# Designing a minibinder against an SHSP domain-containing protein

The target is an SHSP domain-containing protein: MEQKEFSCPFRKAFGPEMCGMHRRLHEMIAAPGQRMISVVRGAGIPVDIRDLEDEVAVVADLPGVASGDVTIRLTGPMALRITVRQREEEREGYAVRERLSGEMTRVVNLPAEVTDEGAAAALRNGVLAVRLRKVLEEQGVEIPVREG

The starting binder is: SRAEYLERRFQEAMQDLKDVLKDFENKFEKLYKAAGKITIKELKELMRDARRKMRKLEKKYKKLSPAQLQNMLLVIASFDEMMEAMLRKLKAQ

Folding the sequences together gives this model.
Amino acid sequence: MEQKEFSCPFRKAFGPEMCGMHRRLHEMIAAPGQRMISVVRGAGIPVDIRDLEDEVAVVADLPGVASGDVTIRLTGPMALRITVRQREEEREGYAVRERLSGEMTRVVNLPAEVTDEGAAAALRNGVLAVRLRKVLEEQGVEIPVREG
Amino acid sequence: SRAEYLERRFQEAMQDLKDVLKDFENKFEKLYKAAGKITIKELKELMRDARRKMRKLEKKYKKLSPAQLQNMLLVIASFDEMMEAMLRKLKAQ
């Protein structure tokens, strides 16, 4: 089967690193029959999302995960990606194996637009808590209205 | 079968995402060819357009399996990440 040469229109404007991201995105789209095990595992991460007045709070259960193995990224104004980097050891003799383990990726859709300014994240007792500030609609200088 | 339906639906979702990406590429190429550069305002408009289209796809494909939905959302998140990286590089110039 013939493979097309990948063409990246972004190289001149943004450099070769951008072309790497671009190619990976095309690869992710083109291989829908190859399920990423980390994403299947991540779908099992329990997540609560609270839509509060000035912030969005996300709580996720990550039992047994060290804080150094967790990465949290805002990938857009309404999307949070949680990545757990653990190697899964092969073991013999499982009669039952239900625990979430290994590399996991979970994407969380947020109910409001957020910013990473002032964002906070903590992992305690296997519970990840993330607080993200909402984007304020009126951030400009208020123009006083005076009586005429 | 339901499994066959969900798989066809997922393939449709991936094709629709590919179409959004190709549209973004084409619009970028048109702007960049015309001026040899792209402005921050122009890039933000392209990003807004792509995000709007991806949000419509999220609504259109709500009834996928949990794993399929996570795959679709990961593609969308990766697309967002690439666009944000473009914006950061442009602002740093």

Every structure and binding outcome here is a computed prediction, with no experimental measurement behind it.

## Along the third helix

We need a binder at least as good as the incumbent, the best design so far. Does the replacement A67G clear that bar? Yes, it is predicted to match it, though a tie leaves the incumbent in place. A67, on the binder's third helix, only grazes target V39 and V40, and glycine grazes these and A43. The methyl group apparently contributes little here. Binder E7 also loses its salt bridge to target R35, at no evident cost.

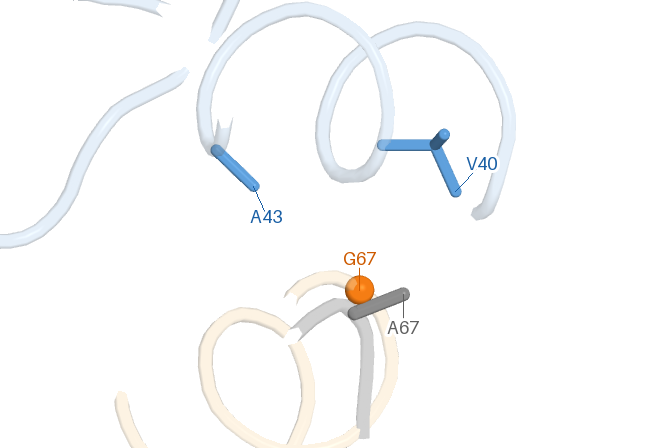
A67G is shown with target V40 and A43, with the old side chain in gray, the new one in orange and target residues in blue. Each close-up shows one of several predicted models, with close polar atoms joined by dashes; some don't hold up in repeat predictions, and the text doesn't count them.

What is the likely effect of A77Q, farther along that helix? No real change in predicted binding. Alanine rests against target T75, while glutamine hydrogen-bonds to T75 and reaches target A79 and V107. Meanwhile, other binder residues let go of target M21, G76 and P77, so gains and losses may cancel. Alanine stays.

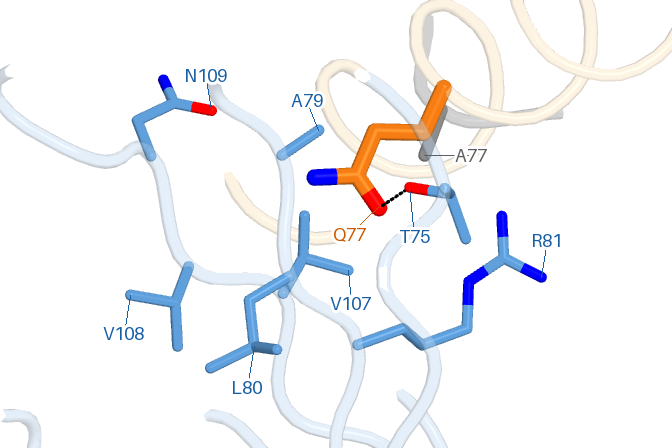
A77Q appears among target residues including T75, A79 and V107.

## The face of the first helix

Is E25I likely to make the binder stickier toward the target? No, it is predicted to be far less sticky. E25, on the binder's first helix, lies against target P9, F10 and H22 and hydrogen-bonds to H22 and H26. Isoleucine cannot form those bonds and keeps only P9 and H22. The whole binder shifts, meeting target M36, I37 and V40 while giving up contacts with P32 and H26.

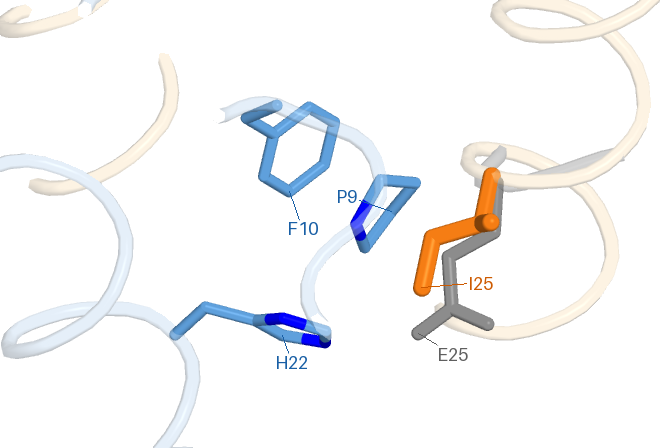
E25I is shown near target P9, F10 and H22, with the old binder laid onto the new pose.

Does E25Q give us a binder at least as good as the incumbent? Yes, the prediction puts them level. Glutamine has nearly glutamate's shape, and it keeps target P9, F10 and H22, including the hydrogen bond to H22. Neither the negative charge nor the bond to target H26 seems essential.

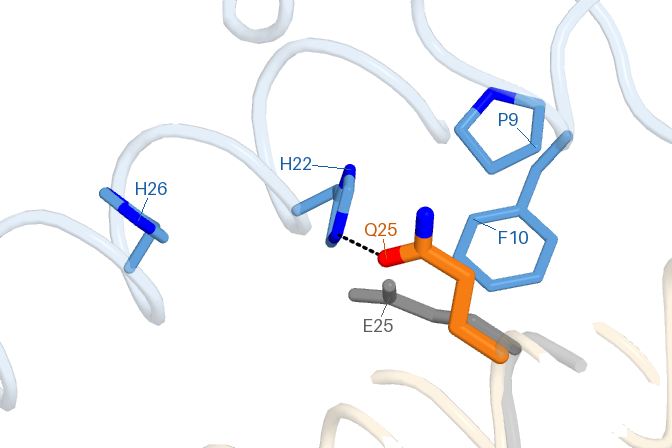
E25Q is drawn with target P9, F10, H22 and H26.

What should we expect from the shorter side chain of E25T? Likely no real change in binding. Threonine loses both hydrogen bonds but still touches target P9 and F10, and binder L21 picks up target H22. Lost hydrogen bonds alone therefore cannot explain the isoleucine result. What the tolerated residues share is polarity and contact with target F10, which may matter more. The incumbent keeps E25.

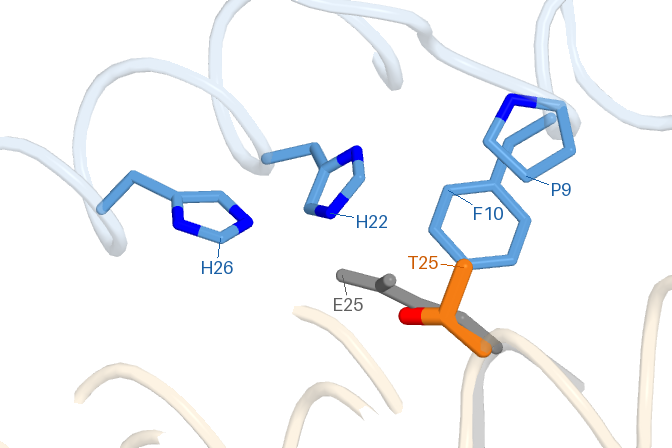
E25T sits beside target P9, F10, H22 and H26.

Is F10I, near the start of the binder's first helix, likely to make it stickier? No, predicted binding is about the same. The phenylalanine ring leans on target P32, whereas the smaller isoleucine finds no lasting partner. Binder M14 gains a contact with target I29, which may compensate, or the ring may simply matter little. The starting design remains the incumbent.

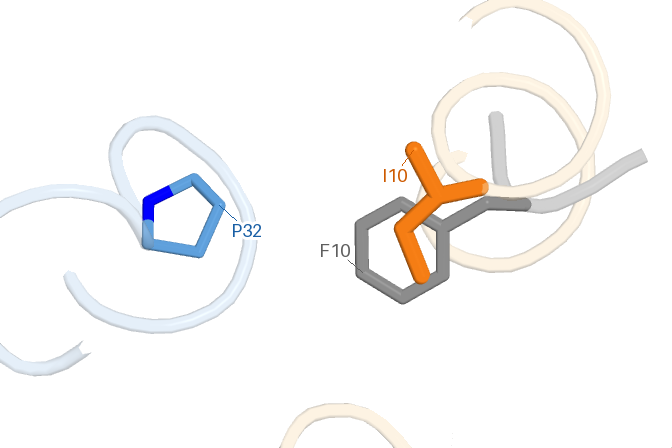
The binder's F10I is shown with target P32.

## Across the three helices

Does a variant with both E58K, on the second helix, and M86Q, on the third, meet the incumbent's standard? Yes, and it is predicted to surpass it. Lysine hydrogen-bonds to target N109, just as glutamate does. Glutamine keeps methionine's contacts with target F14 and M18 but loses target F10. These contacts do not explain the gain, and this trial cannot assign it to either replacement. Both go forward in the new incumbent.

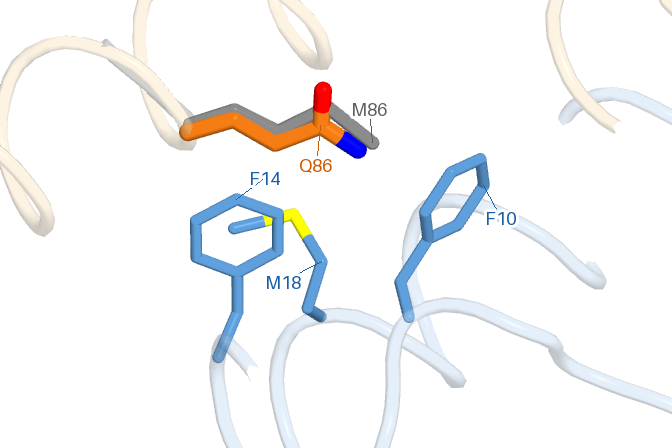
M86Q is drawn with target F10, F14 and M18.

What is the likely effect of E25S on this incumbent? A large loss in predicted binding. The variant cannot be placed reliably on the target, so there are no new contacts to compare. Serine is polar, but it lacks threonine's methyl group and may be too small to fill glutamate's place against target P9 and F10. E25 stays.

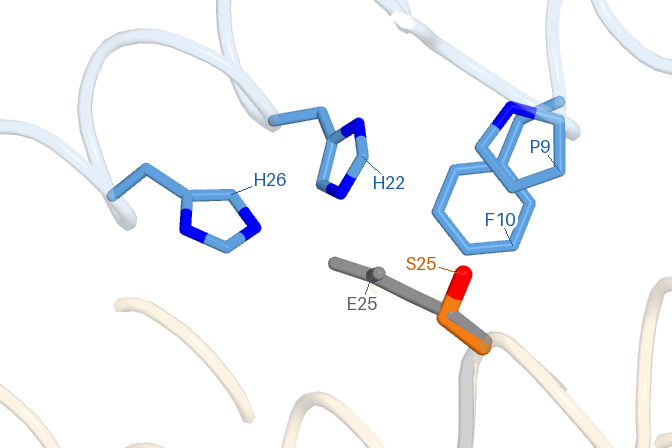
The E25S variant is laid onto the earlier design's pose, beside target P9, F10, H22 and H26.

## Around the start of the third helix

Is N71Y likely to make the binder stickier? Yes, it is predicted to bind more tightly, and it becomes the incumbent. Asparagine only brushes target P32 and V39. Tyrosine settles against target M28, P32, R35, M36 and V39 and hydrogen-bonds to the backbone of M28. A broad ring plausibly suits this largely nonpolar patch, which a short amide leaves mostly uncovered. Binder F10 also reaches target M36.

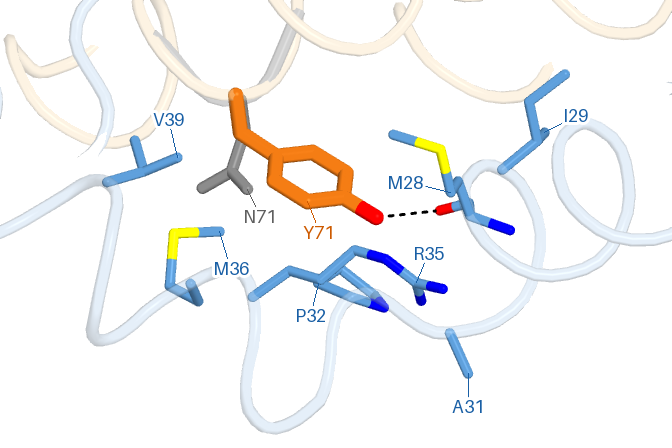
N71Y appears among target residues including M28, P32, R35, M36 and V39.

With tyrosine setting the bar, does Y71L clear it? No, its predicted binding falls short. Leucine keeps target P32, R35, M36 and V39, but neither touches M28 nor bonds to its backbone, and binder F10 loses target M36. Being hydrophobic is apparently not enough: leucine seems to lack the ring's reach. Tyrosine stays.

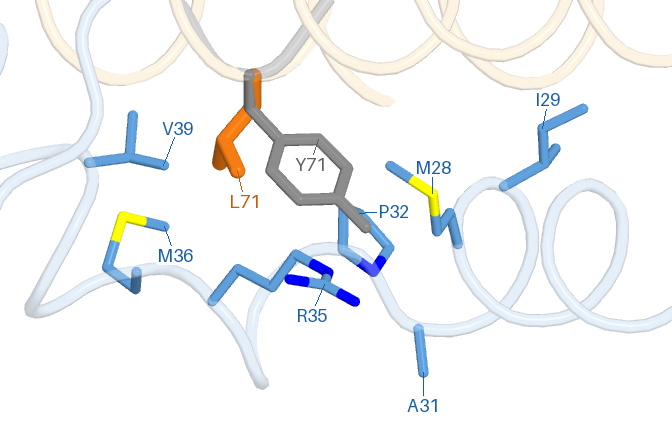
Y71L is shown with target M28, P32, R35, M36, V39 and their neighbors.

What is the likely effect of A67G on the present incumbent? A predicted gain in binding, so glycine is carried forward. Alanine now rests against target V40, while glycine only skims M36, V39 and V40, and binder L74 gains a contact with target R35. Why would a replacement that ties in the starting design help here? Perhaps removing the methyl group lets the helix settle once the bulky Y71 sits a turn away, though the contacts do not establish this. The value of a replacement can depend on the rest of the sequence.

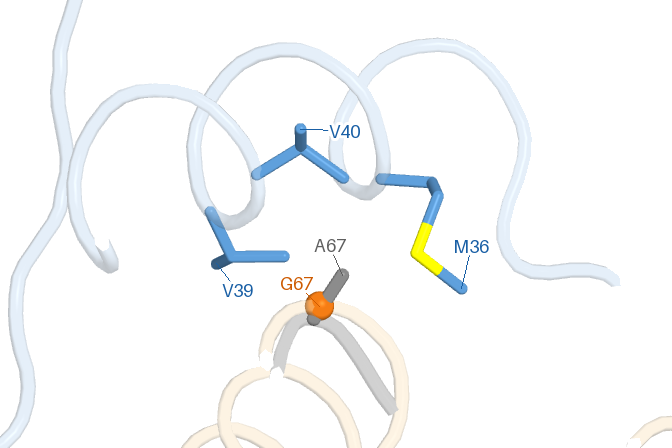
A67G is drawn beside target M36, V39 and V40.

Are L17P, on the first helix, and Y71L together likely to make the binder stickier? No, the pair is expected to be far less sticky, and neither is kept. Binder position 17 makes only glancing contact with target I29, as leucine or as proline. L71 retains just target P32 and V39 from tyrosine's patch. Proline lacks the backbone NH that a helix uses for hydrogen bonding, so it may add to the cost already seen for Y71L, but its share is not isolated.

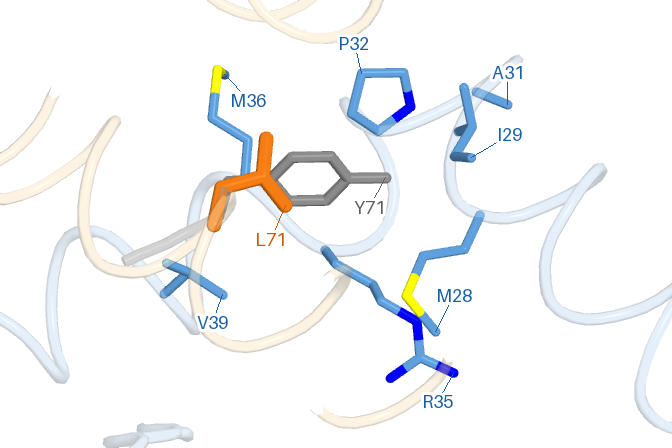
Y71L is shown among target residues including M28, P32 and V39.

## The length of the third helix

Does Q86M, which restores the original methionine, at least equal the incumbent? Yes, it matches it in predicted binding, and Q86 stays. Both side chains touch target F14 and M18, and methionine adds target F10 to no clear benefit. This hints that E58K may be the useful half of the earlier pair, although the binder now differs elsewhere too.

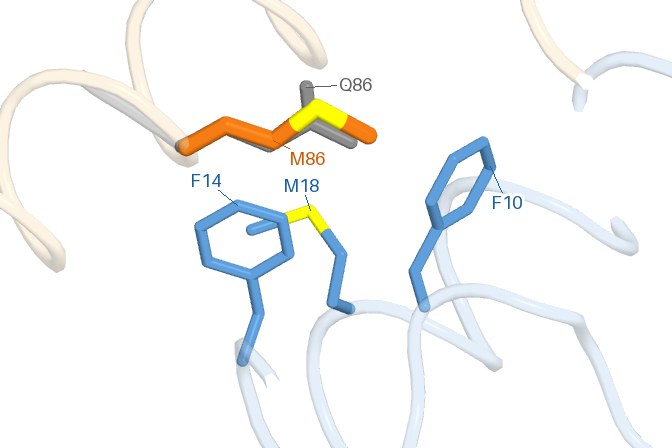
Q86M is drawn with target F10, F14 and M18.

What should we expect from combining D80T and M82P? Likely a large loss in binding. Threonine gains a hydrogen bond to the backbone of target T75, a residue that aspartate hardly reaches. But binder M82 nestles among target F10, M21, H22 and L25, whereas proline meets only M18 and M21. Farther along, binder A85 and K89 lose contacts as well. A proline that vacates this site and distorts the helix is the likelier culprit, though neither replacement is tried alone. Both are dropped.

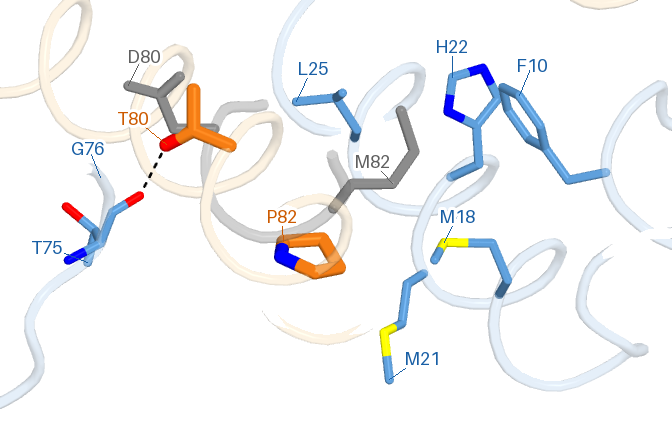
M82P and D80T are shown with target F10, M18, M21, H22, L25, T75 and G76.

Is L73I likely to tighten the binder's hold? No, the predicted hold is far weaker, and leucine stays. Leucine lies against target V107 and N109, on a strand, while isoleucine keeps only V107. On the binder's second helix, K58 loses its hydrogen bond to target N109, and R51 parts from target P77. Isoleucine is the same size as leucine but branches nearer the backbone, which may spoil the fit of both helices.

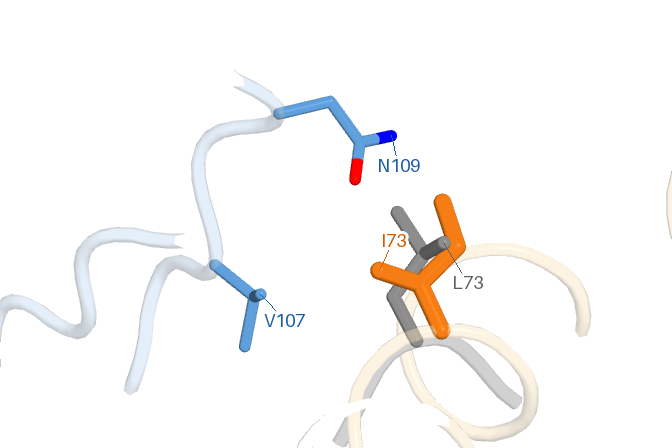
L73I sits beside target V107 and N109.

Does Y71F clear the incumbent's bar? Yes, it is predicted to match it, so tyrosine remains. Phenylalanine gives up the hydrogen bond to the backbone of target M28, yet still covers M28, P32, R35, M36 and V39. Set beside asparagine and leucine, this suggests that the ring and its reach provide the benefit, and that the hydroxyl is optional.

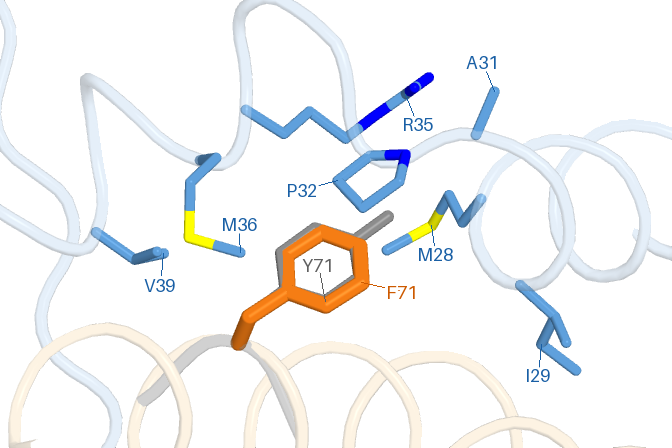
Y71F appears among target residues including M28, P32, R35, M36 and V39.

## The whole interface

The best design carries E58K, A67G, N71Y and M86Q. It is predicted to bind far better than the start, with a confidently modelled interface.

Its sequence is: SRAEYLERRFQEAMQDLKDVLKDFENKFEKLYKAAGKITIKELKELMRDARRKMRKLKKKYKKLSPGQLQYMLLVIASFDEMMEAQLRKLKAQ

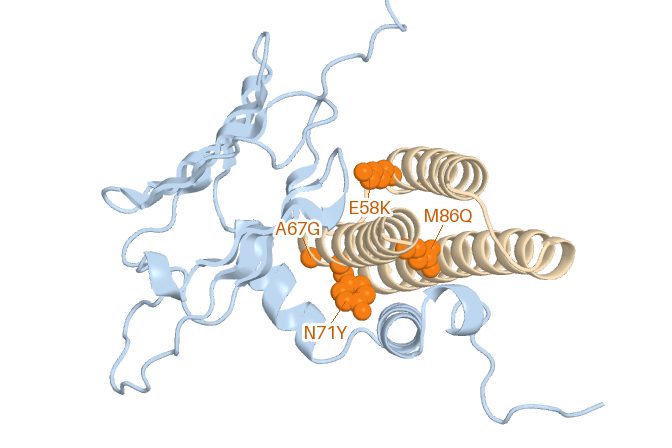
The final complex shows the target in pale blue and the binder in pale orange, with the side chains that differ from the start as orange spheres.

So what does this target want? The predictions favor an aromatic ring at binder position 71, tyrosine or phenylalanine, spanning the target's patch from M28 to V39. In a design carrying Y71, they prefer glycine to alanine at position 67. They favor leucine at 73, against target V107 and N109, and probably a long nonpolar side chain such as methionine at 82. Position 25 appears to need a polar residue large enough to touch target F10: glutamate, glutamine or threonine.

Lysine at binder position 58 is favored together with glutamine at 86, although methionine serves about as well at 86. Positions 10 and 77 tolerate the replacements tried. Binder F28, against target F10 and F14, and binder E81, salt-bridged to target R73 and R81, belong to both the starting and final interfaces, but their importance is untested.

The predictions argue against isoleucine or serine at binder position 25, leucine in place of the ring at 71, isoleucine at 73 and, judging from paired replacements, proline within the helices. Across these trials, they seem to reward a side chain's shape and reach more consistently than any single hydrogen bond.